# Editing a nanobody against tRNA-specific adenosine deaminase

The target is tRNA-specific adenosine deaminase from Enterobacterales.

Target sequence: MTVCTDQYWMHYALELAHYACKQGEVPVGAVLIQKNKIIAEGWNQPISQNDPTAHAEIMALRKGGKVLKNYRLLNTILYVTLEPCLMCVGAMMHSRITRLVYGAKDRKTAVVSTFFKKIDYLQMNHNIKIDSGILADECREILNKFFLTCRNKKFII

Starting nanobody, numbered sequentially along its chain: QVQLQESGGGLVQPGGSLRLSCAASGSISSNYTVGWYRQAPGKQREPVAISSFRGSTNYAEPVKGRFTISRDNAQNKVYLQMNSLKPEDTAVYYCWLIQPGTPAQSWGQGTQVTVSS

Every structure and outcome here comes from computation rather than measurement.

## Trial 1: F53A

Does F53A leave the target bound more firmly than the starting design, our first template, does?

Prediction: No, far less firmly.

In the binder's CDR2 loop, F53 rests against L16 and Y19 on a target helix. With alanine, the nanobody has no reliable modelled position, probably because a methyl group cannot cover the hydrophobic patch that the ring does.

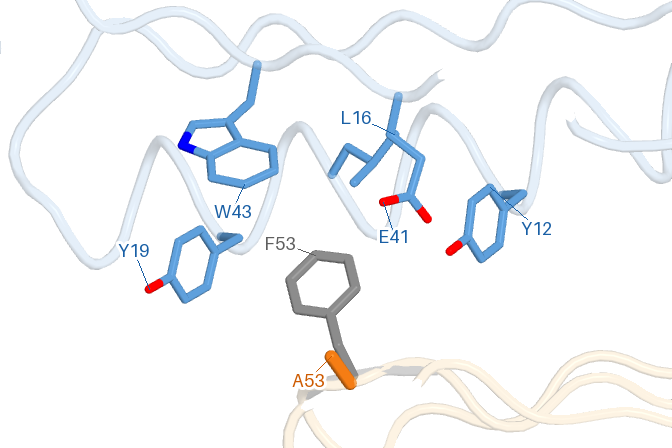
F53A overlaid on the template's pose, with the old side chain gray, the new one orange, and target Y12, L16, Y19, E41 and W43 blue. Throughout, dashed lines are the polar contacts of just the one model drawn; some don't hold up in repeat predictions, and the text doesn't count them.

## Trial 2: I98L

Could I98L boost the binder's affinity?

Prediction: No, it likely reduces binding sharply.

The binder's I98, in CDR3, only grazes target I38 and E41, yet moving its branch point leaves the docking uncertain. Such faint contacts do not explain so large a loss.

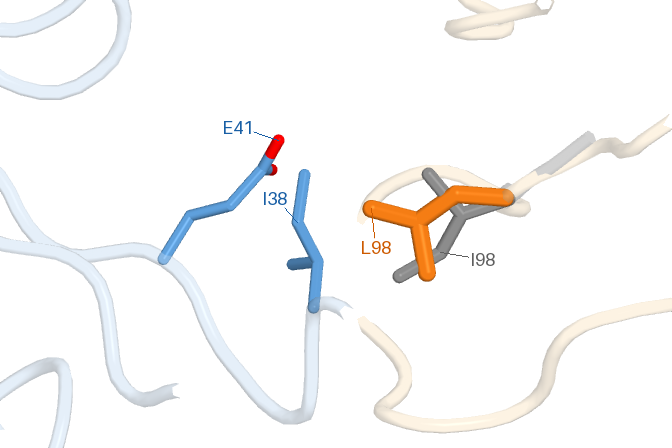
I98L overlaid on the template's pose, beside target I38 and E41.

## Trial 3: N58Y

What is N58Y likely to do to binding?

Prediction: Likely diminish it greatly.

N58 in CDR2 lies against target H11. The tyrosine variant finds no convincing placement, which suggests that a bulky, rigid ring fits poorly beside this helix.

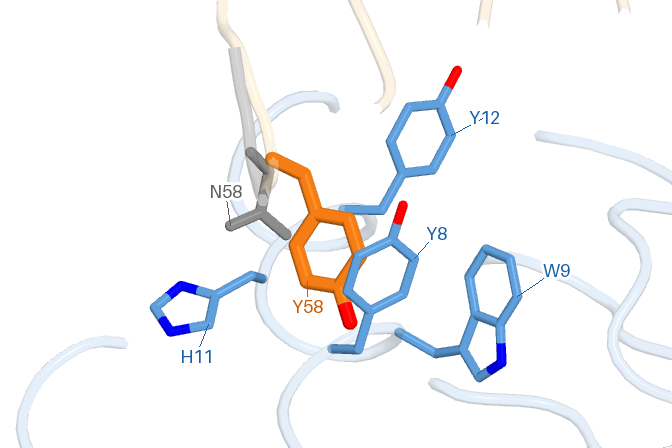
N58Y overlaid on the template's pose, near target Y8, W9, H11 and Y12.

## Trial 4: R54P and T102S

Is the variant with R54P and T102S worth pursuing?

Prediction: No, it is expected to bind far worse.

R54 in CDR2 forms a salt bridge with target E15 and leans on H18 and Y19, while T102 in CDR3 just brushes target K63. The variant's binding mode is unresolved. Proline removes the charge and constrains the backbone, making it the likelier cause, but the edits are not tested separately.

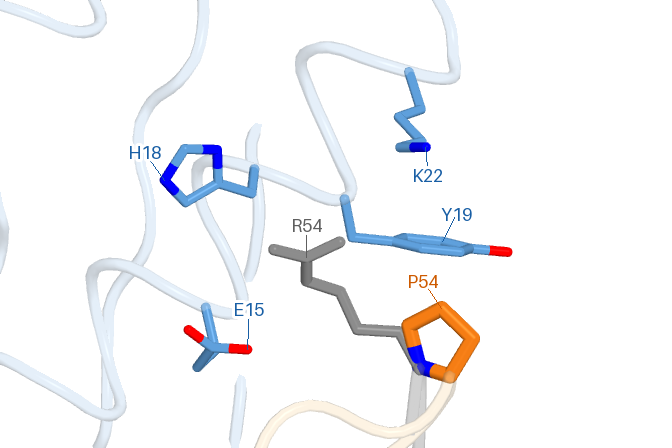
R54P overlaid on the template's pose, near target E15, H18, Y19 and K22.

## Trial 5: T33M and P103F

Does the variant with T33M and P103F hold the target more tightly?

Prediction: Seemingly not; its grip loosens drastically.

T33 in CDR1 touches and hydrogen-bonds to target Y12, and P103 in CDR3 meets target V67. No dependable complex emerges after the edits. Methionine lacks threonine's hydroxyl, and phenylalanine trades loop rigidity for bulk, so either could be responsible.

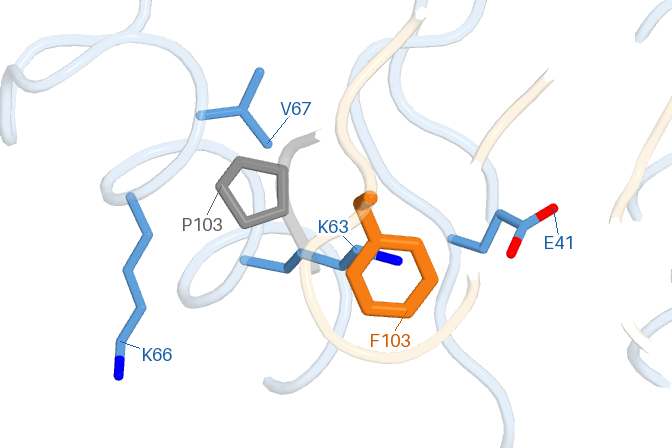
P103F overlaid on the template's pose, near target E41, K63, K66 and V67.

## Trial 6: Q105E

Is the target bound more firmly after Q105E?

Prediction: No, much less firmly.

Q105 in CDR3 hydrogen-bonds to the backbone of target I38. Glutamate has a similar shape, but its charged side chain cannot donate a hydrogen bond, which may be why the variant cannot be placed reliably.

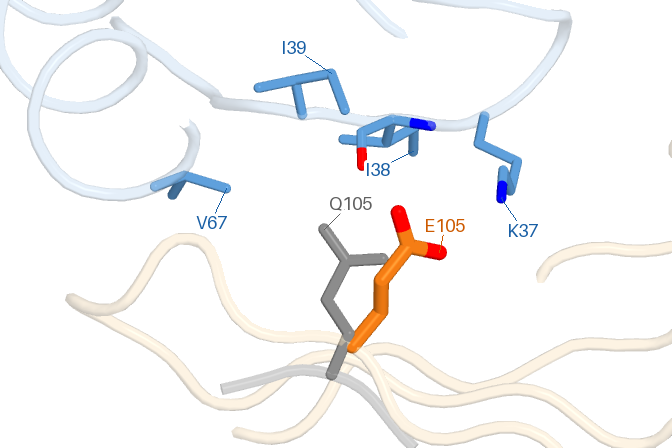
Q105E overlaid on the template's pose, near target K37, I38, I39 and V67.

## Trial 7: T33R and S56N

Could T33R and S56N together boost affinity?

Prediction: No, they likely reduce binding.

Both replace small hydroxyl-bearing residues: binder T33 hydrogen-bonds to target Y12, and S56 in CDR2 to target E15. Larger side chains may not suit those short gaps, but the variant's placement is uncertain and neither edit can be singled out.

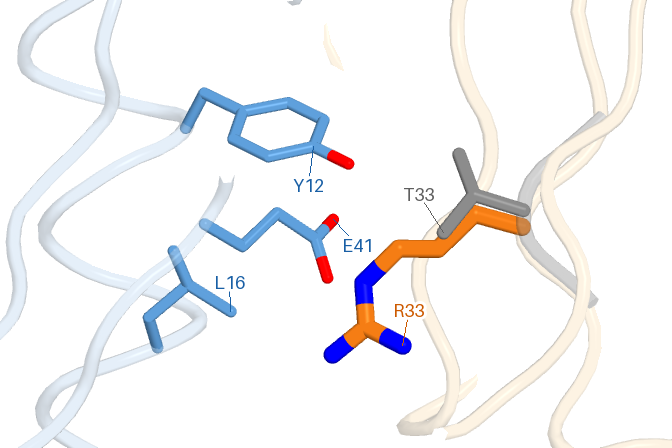
T33R with target Y12, L16 and E41.

## Trial 8: N58L

What should we expect N58L to do to binding?

Prediction: Likely enhance it greatly.

Leucine keeps asparagine's contact with target H11 and also reaches Y12, plausibly adding hydrophobic surface without tyrosine's bulk. CDR3 changes too: the backbone of binder G101 gains hydrogen bonds to target E41 and K63, while binder P103 leaves target V67. The benefit may therefore be partly indirect. This variant becomes the template.

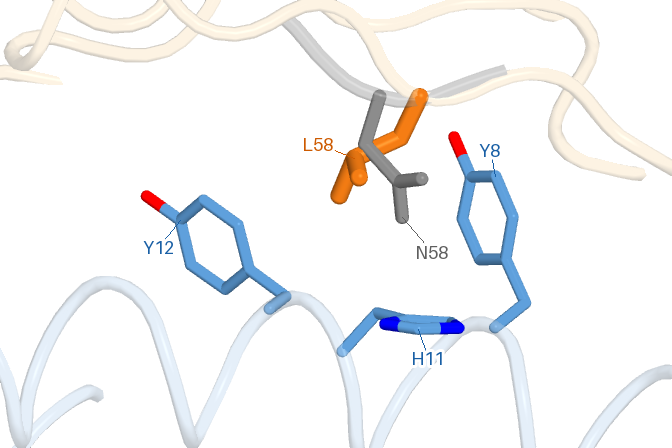
N58L with target Y8, H11 and Y12.

## Trial 9: I98R

Is the I98R variant worth pursuing?

Prediction: Yes, it is expected to bind better.

In the template, binder I98 rests on target E41. Arginine lies along both I38 and E41 on that strand and forms a salt bridge with E41, a likely source of the gain.

Elsewhere, binder Y37 hydrogen-bonds to the backbone of target N36, and binder Q44 meets target K35. However, binder Q105 loses its bond to target I38, and binder R45 approaches the similarly charged target K37. I98R joins N58L in the template.

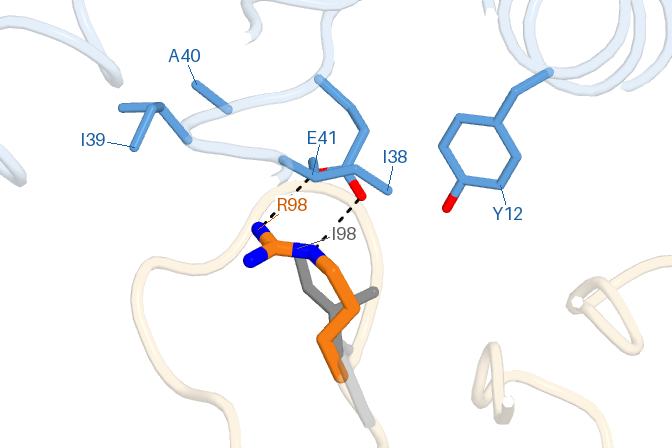
I98R with target Y12, I38, I39, A40 and E41.

## Trial 10: S52T and L58N

Does the variant with S52T and L58N hold on more tightly?

Prediction: Seemingly yes.

In CDR2, T52 keeps serine's contact and hydrogen bond with target E15 and adds packing against Y12. Binder position 58, asparagine again, keeps target H11 and trades Y12 for Y8. Binder S56 switches its hydrogen bond from target E15 to H11.

Threonine's extra methyl may take over the packing that leucine gives up, though the credit belongs to the pair. Both edits enter the template.

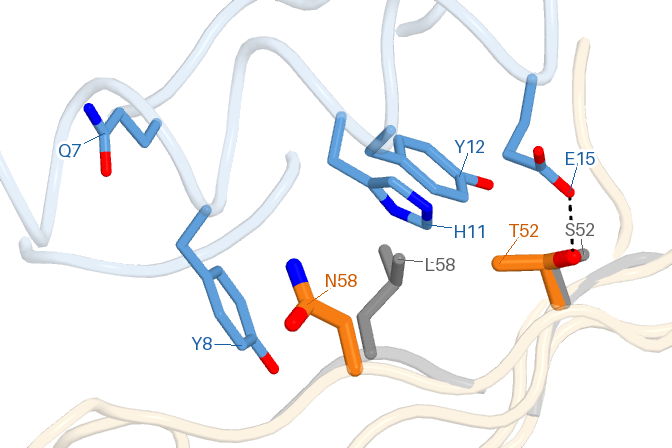
L58N and S52T with target Q7, Y8, H11, Y12 and E15.

## Trial 11: R54H

Does R54H leave the target bound more firmly than the template does?

Prediction: No, far less firmly.

Binder R54 contacts target H18 and makes a salt bridge with E15. The histidine variant has no well-defined docking. Shorter and mostly neutral, histidine probably cannot sustain that charge pairing, a limitation proline shares.

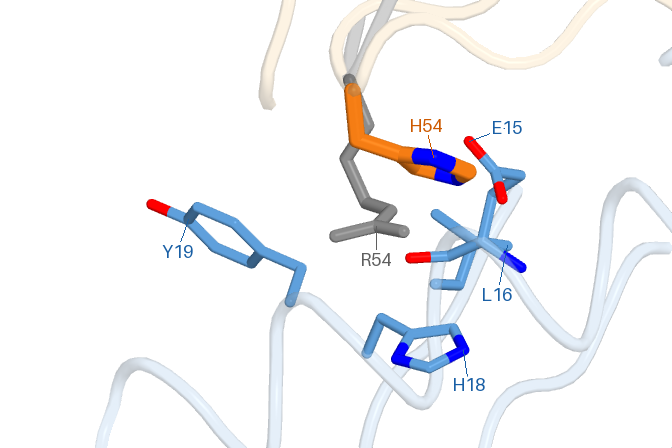
R54H overlaid on the template's pose, near target E15, L16, H18 and Y19.

## Trial 12: R98W

Could R98W raise affinity for the target?

Prediction: No, it likely lowers it steeply.

Tryptophan still touches target I38 and E41, but without arginine's salt bridge. The nanobody shifts, and its T33 parts from target Y12. New contacts, including binder I50 with target W9 and a salt bridge from binder R54 to target E41, apparently fail to compensate.

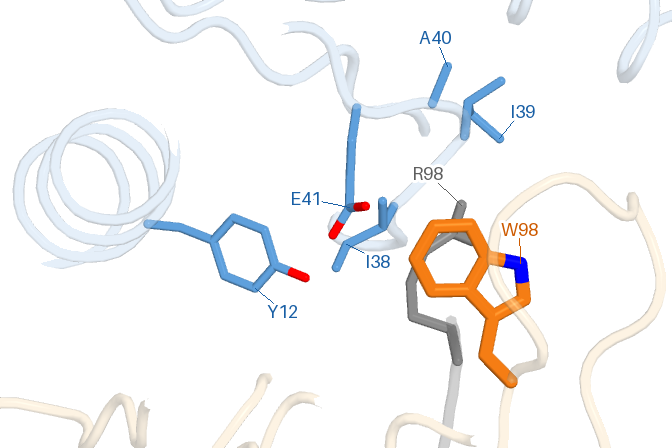
R98W with target Y12, I38, I39, A40 and E41.

## Trial 13: R98L

How is R98L likely to affect binding?

Prediction: It likely diminishes it greatly.

Leucine also preserves packing with target I38 and E41 while giving up the salt bridge. Binder S56, P103 and Q105 regain their starting contacts, and binder N58 loses target Y8. Together with the isoleucine and tryptophan results, this suggests that hydrophobic contact cannot replace the positive charge here.

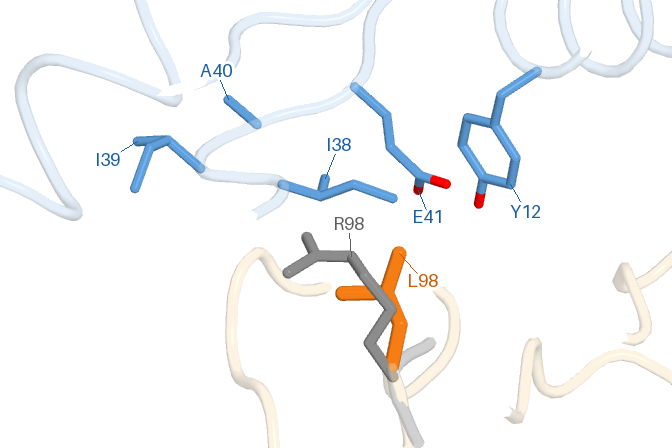
R98L with target Y12, I38, I39, A40 and E41.

## Trial 14: S56T

Is S56T worth pursuing?

Prediction: Not for binding, which is expected to stay about the same.

Binder S56 hydrogen-bonds to target H11, whereas threonine bonds to and rests against target E15. Binder N58 meanwhile loses target Y8. The exchanges seem to balance, and the template keeps serine.

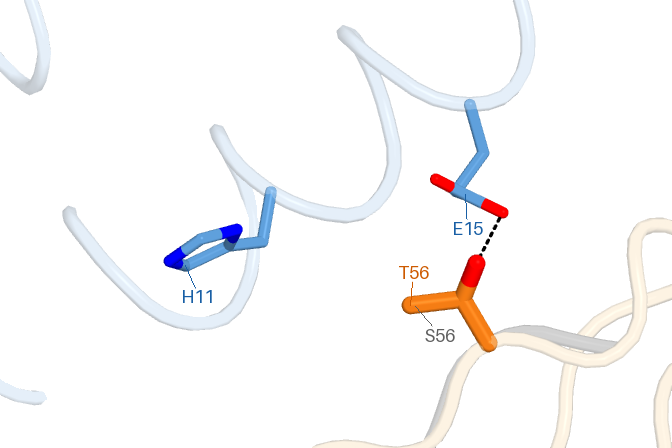
S56T with target H11 and E15.

## Trial 15: T57N

Does the T57N variant grip the target more tightly?

Prediction: Seemingly not; its grip is far looser.

T57 in CDR2 only skims target H11, and asparagine makes no lasting contact. Binder R45 also moves away from target K37, which should ease repulsion. The contacts do not explain the loss, though threonine may help shape CDR2.

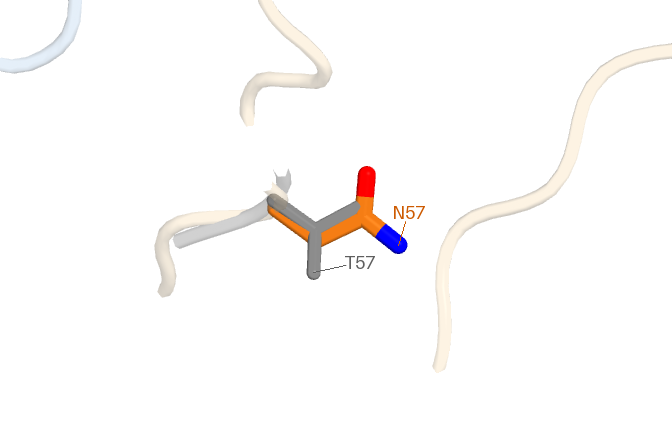
T57N with the template overlaid on the new pose and no target residue near enough to draw.

## Trial 16: N31L and T33S

Do N31L and T33S leave the target bound more firmly?

Prediction: No, much less firmly.

In CDR1, N31 has no stable partner, and leucine only brushes target Y19. S33 retains a hydroxyl but loses threonine's hydrogen bond and close packing with target Y12. Threonine's methyl may hold that hydroxyl in place, although N31L could share the blame.

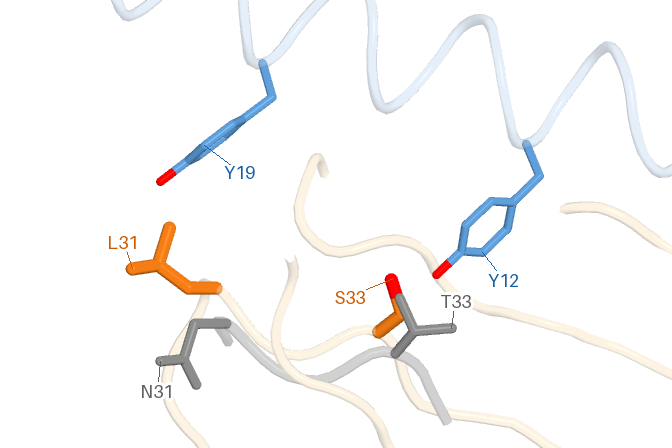
T33S and N31L with target Y12 and Y19.

## What this target wants from a binder

The best design comes from trial 10. It differs from the start only by S52T and I98R, has a confidently modelled interface, and is predicted to bind far better.

Final sequence: QVQLQESGGGLVQPGGSLRLSCAASGSISSNYTVGWYRQAPGKQREPVAISTFRGSTNYAEPVKGRFTISRDNAQNKVYLQMNSLKPEDTAVYYCWLRQPGTPAQSWGQGTQVTVSS

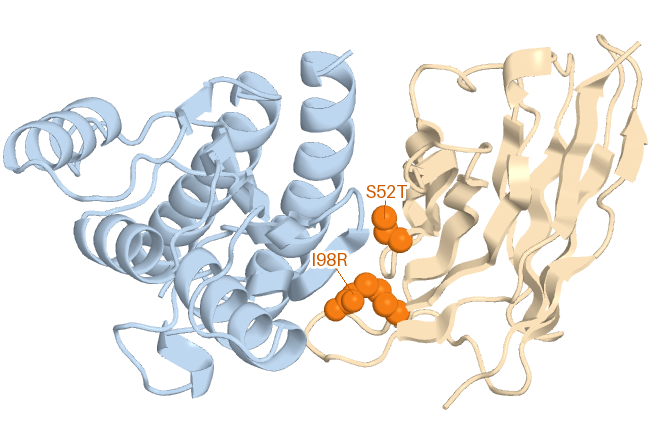
The final complex, with the target pale blue, the binder pale orange, and the S52T and I98R side chains as orange spheres.

The predictions favor arginine opposite two target glutamates: binder R54 at E15 and binder R98 at E41. Along the target helix, they favor threonines at binder positions 33 and 52 against target Y12, and the ring of binder F53 over target L16 and Y19. Binder P47, I50, W96 and W107 supply further packing, though no trial tests them.

There is some latitude in CDR2. Position 56 accepts serine or threonine, and position 58 does well with leucine alongside S52, or with asparagine alongside T52.

The predictions argue against replacing either arginine with a neutral residue, trimming binder F53, or putting tyrosine at binder position 58. They also disfavor the mild-looking I98L, Q105E and T57N, so even a lightly engaged residue deserves caution.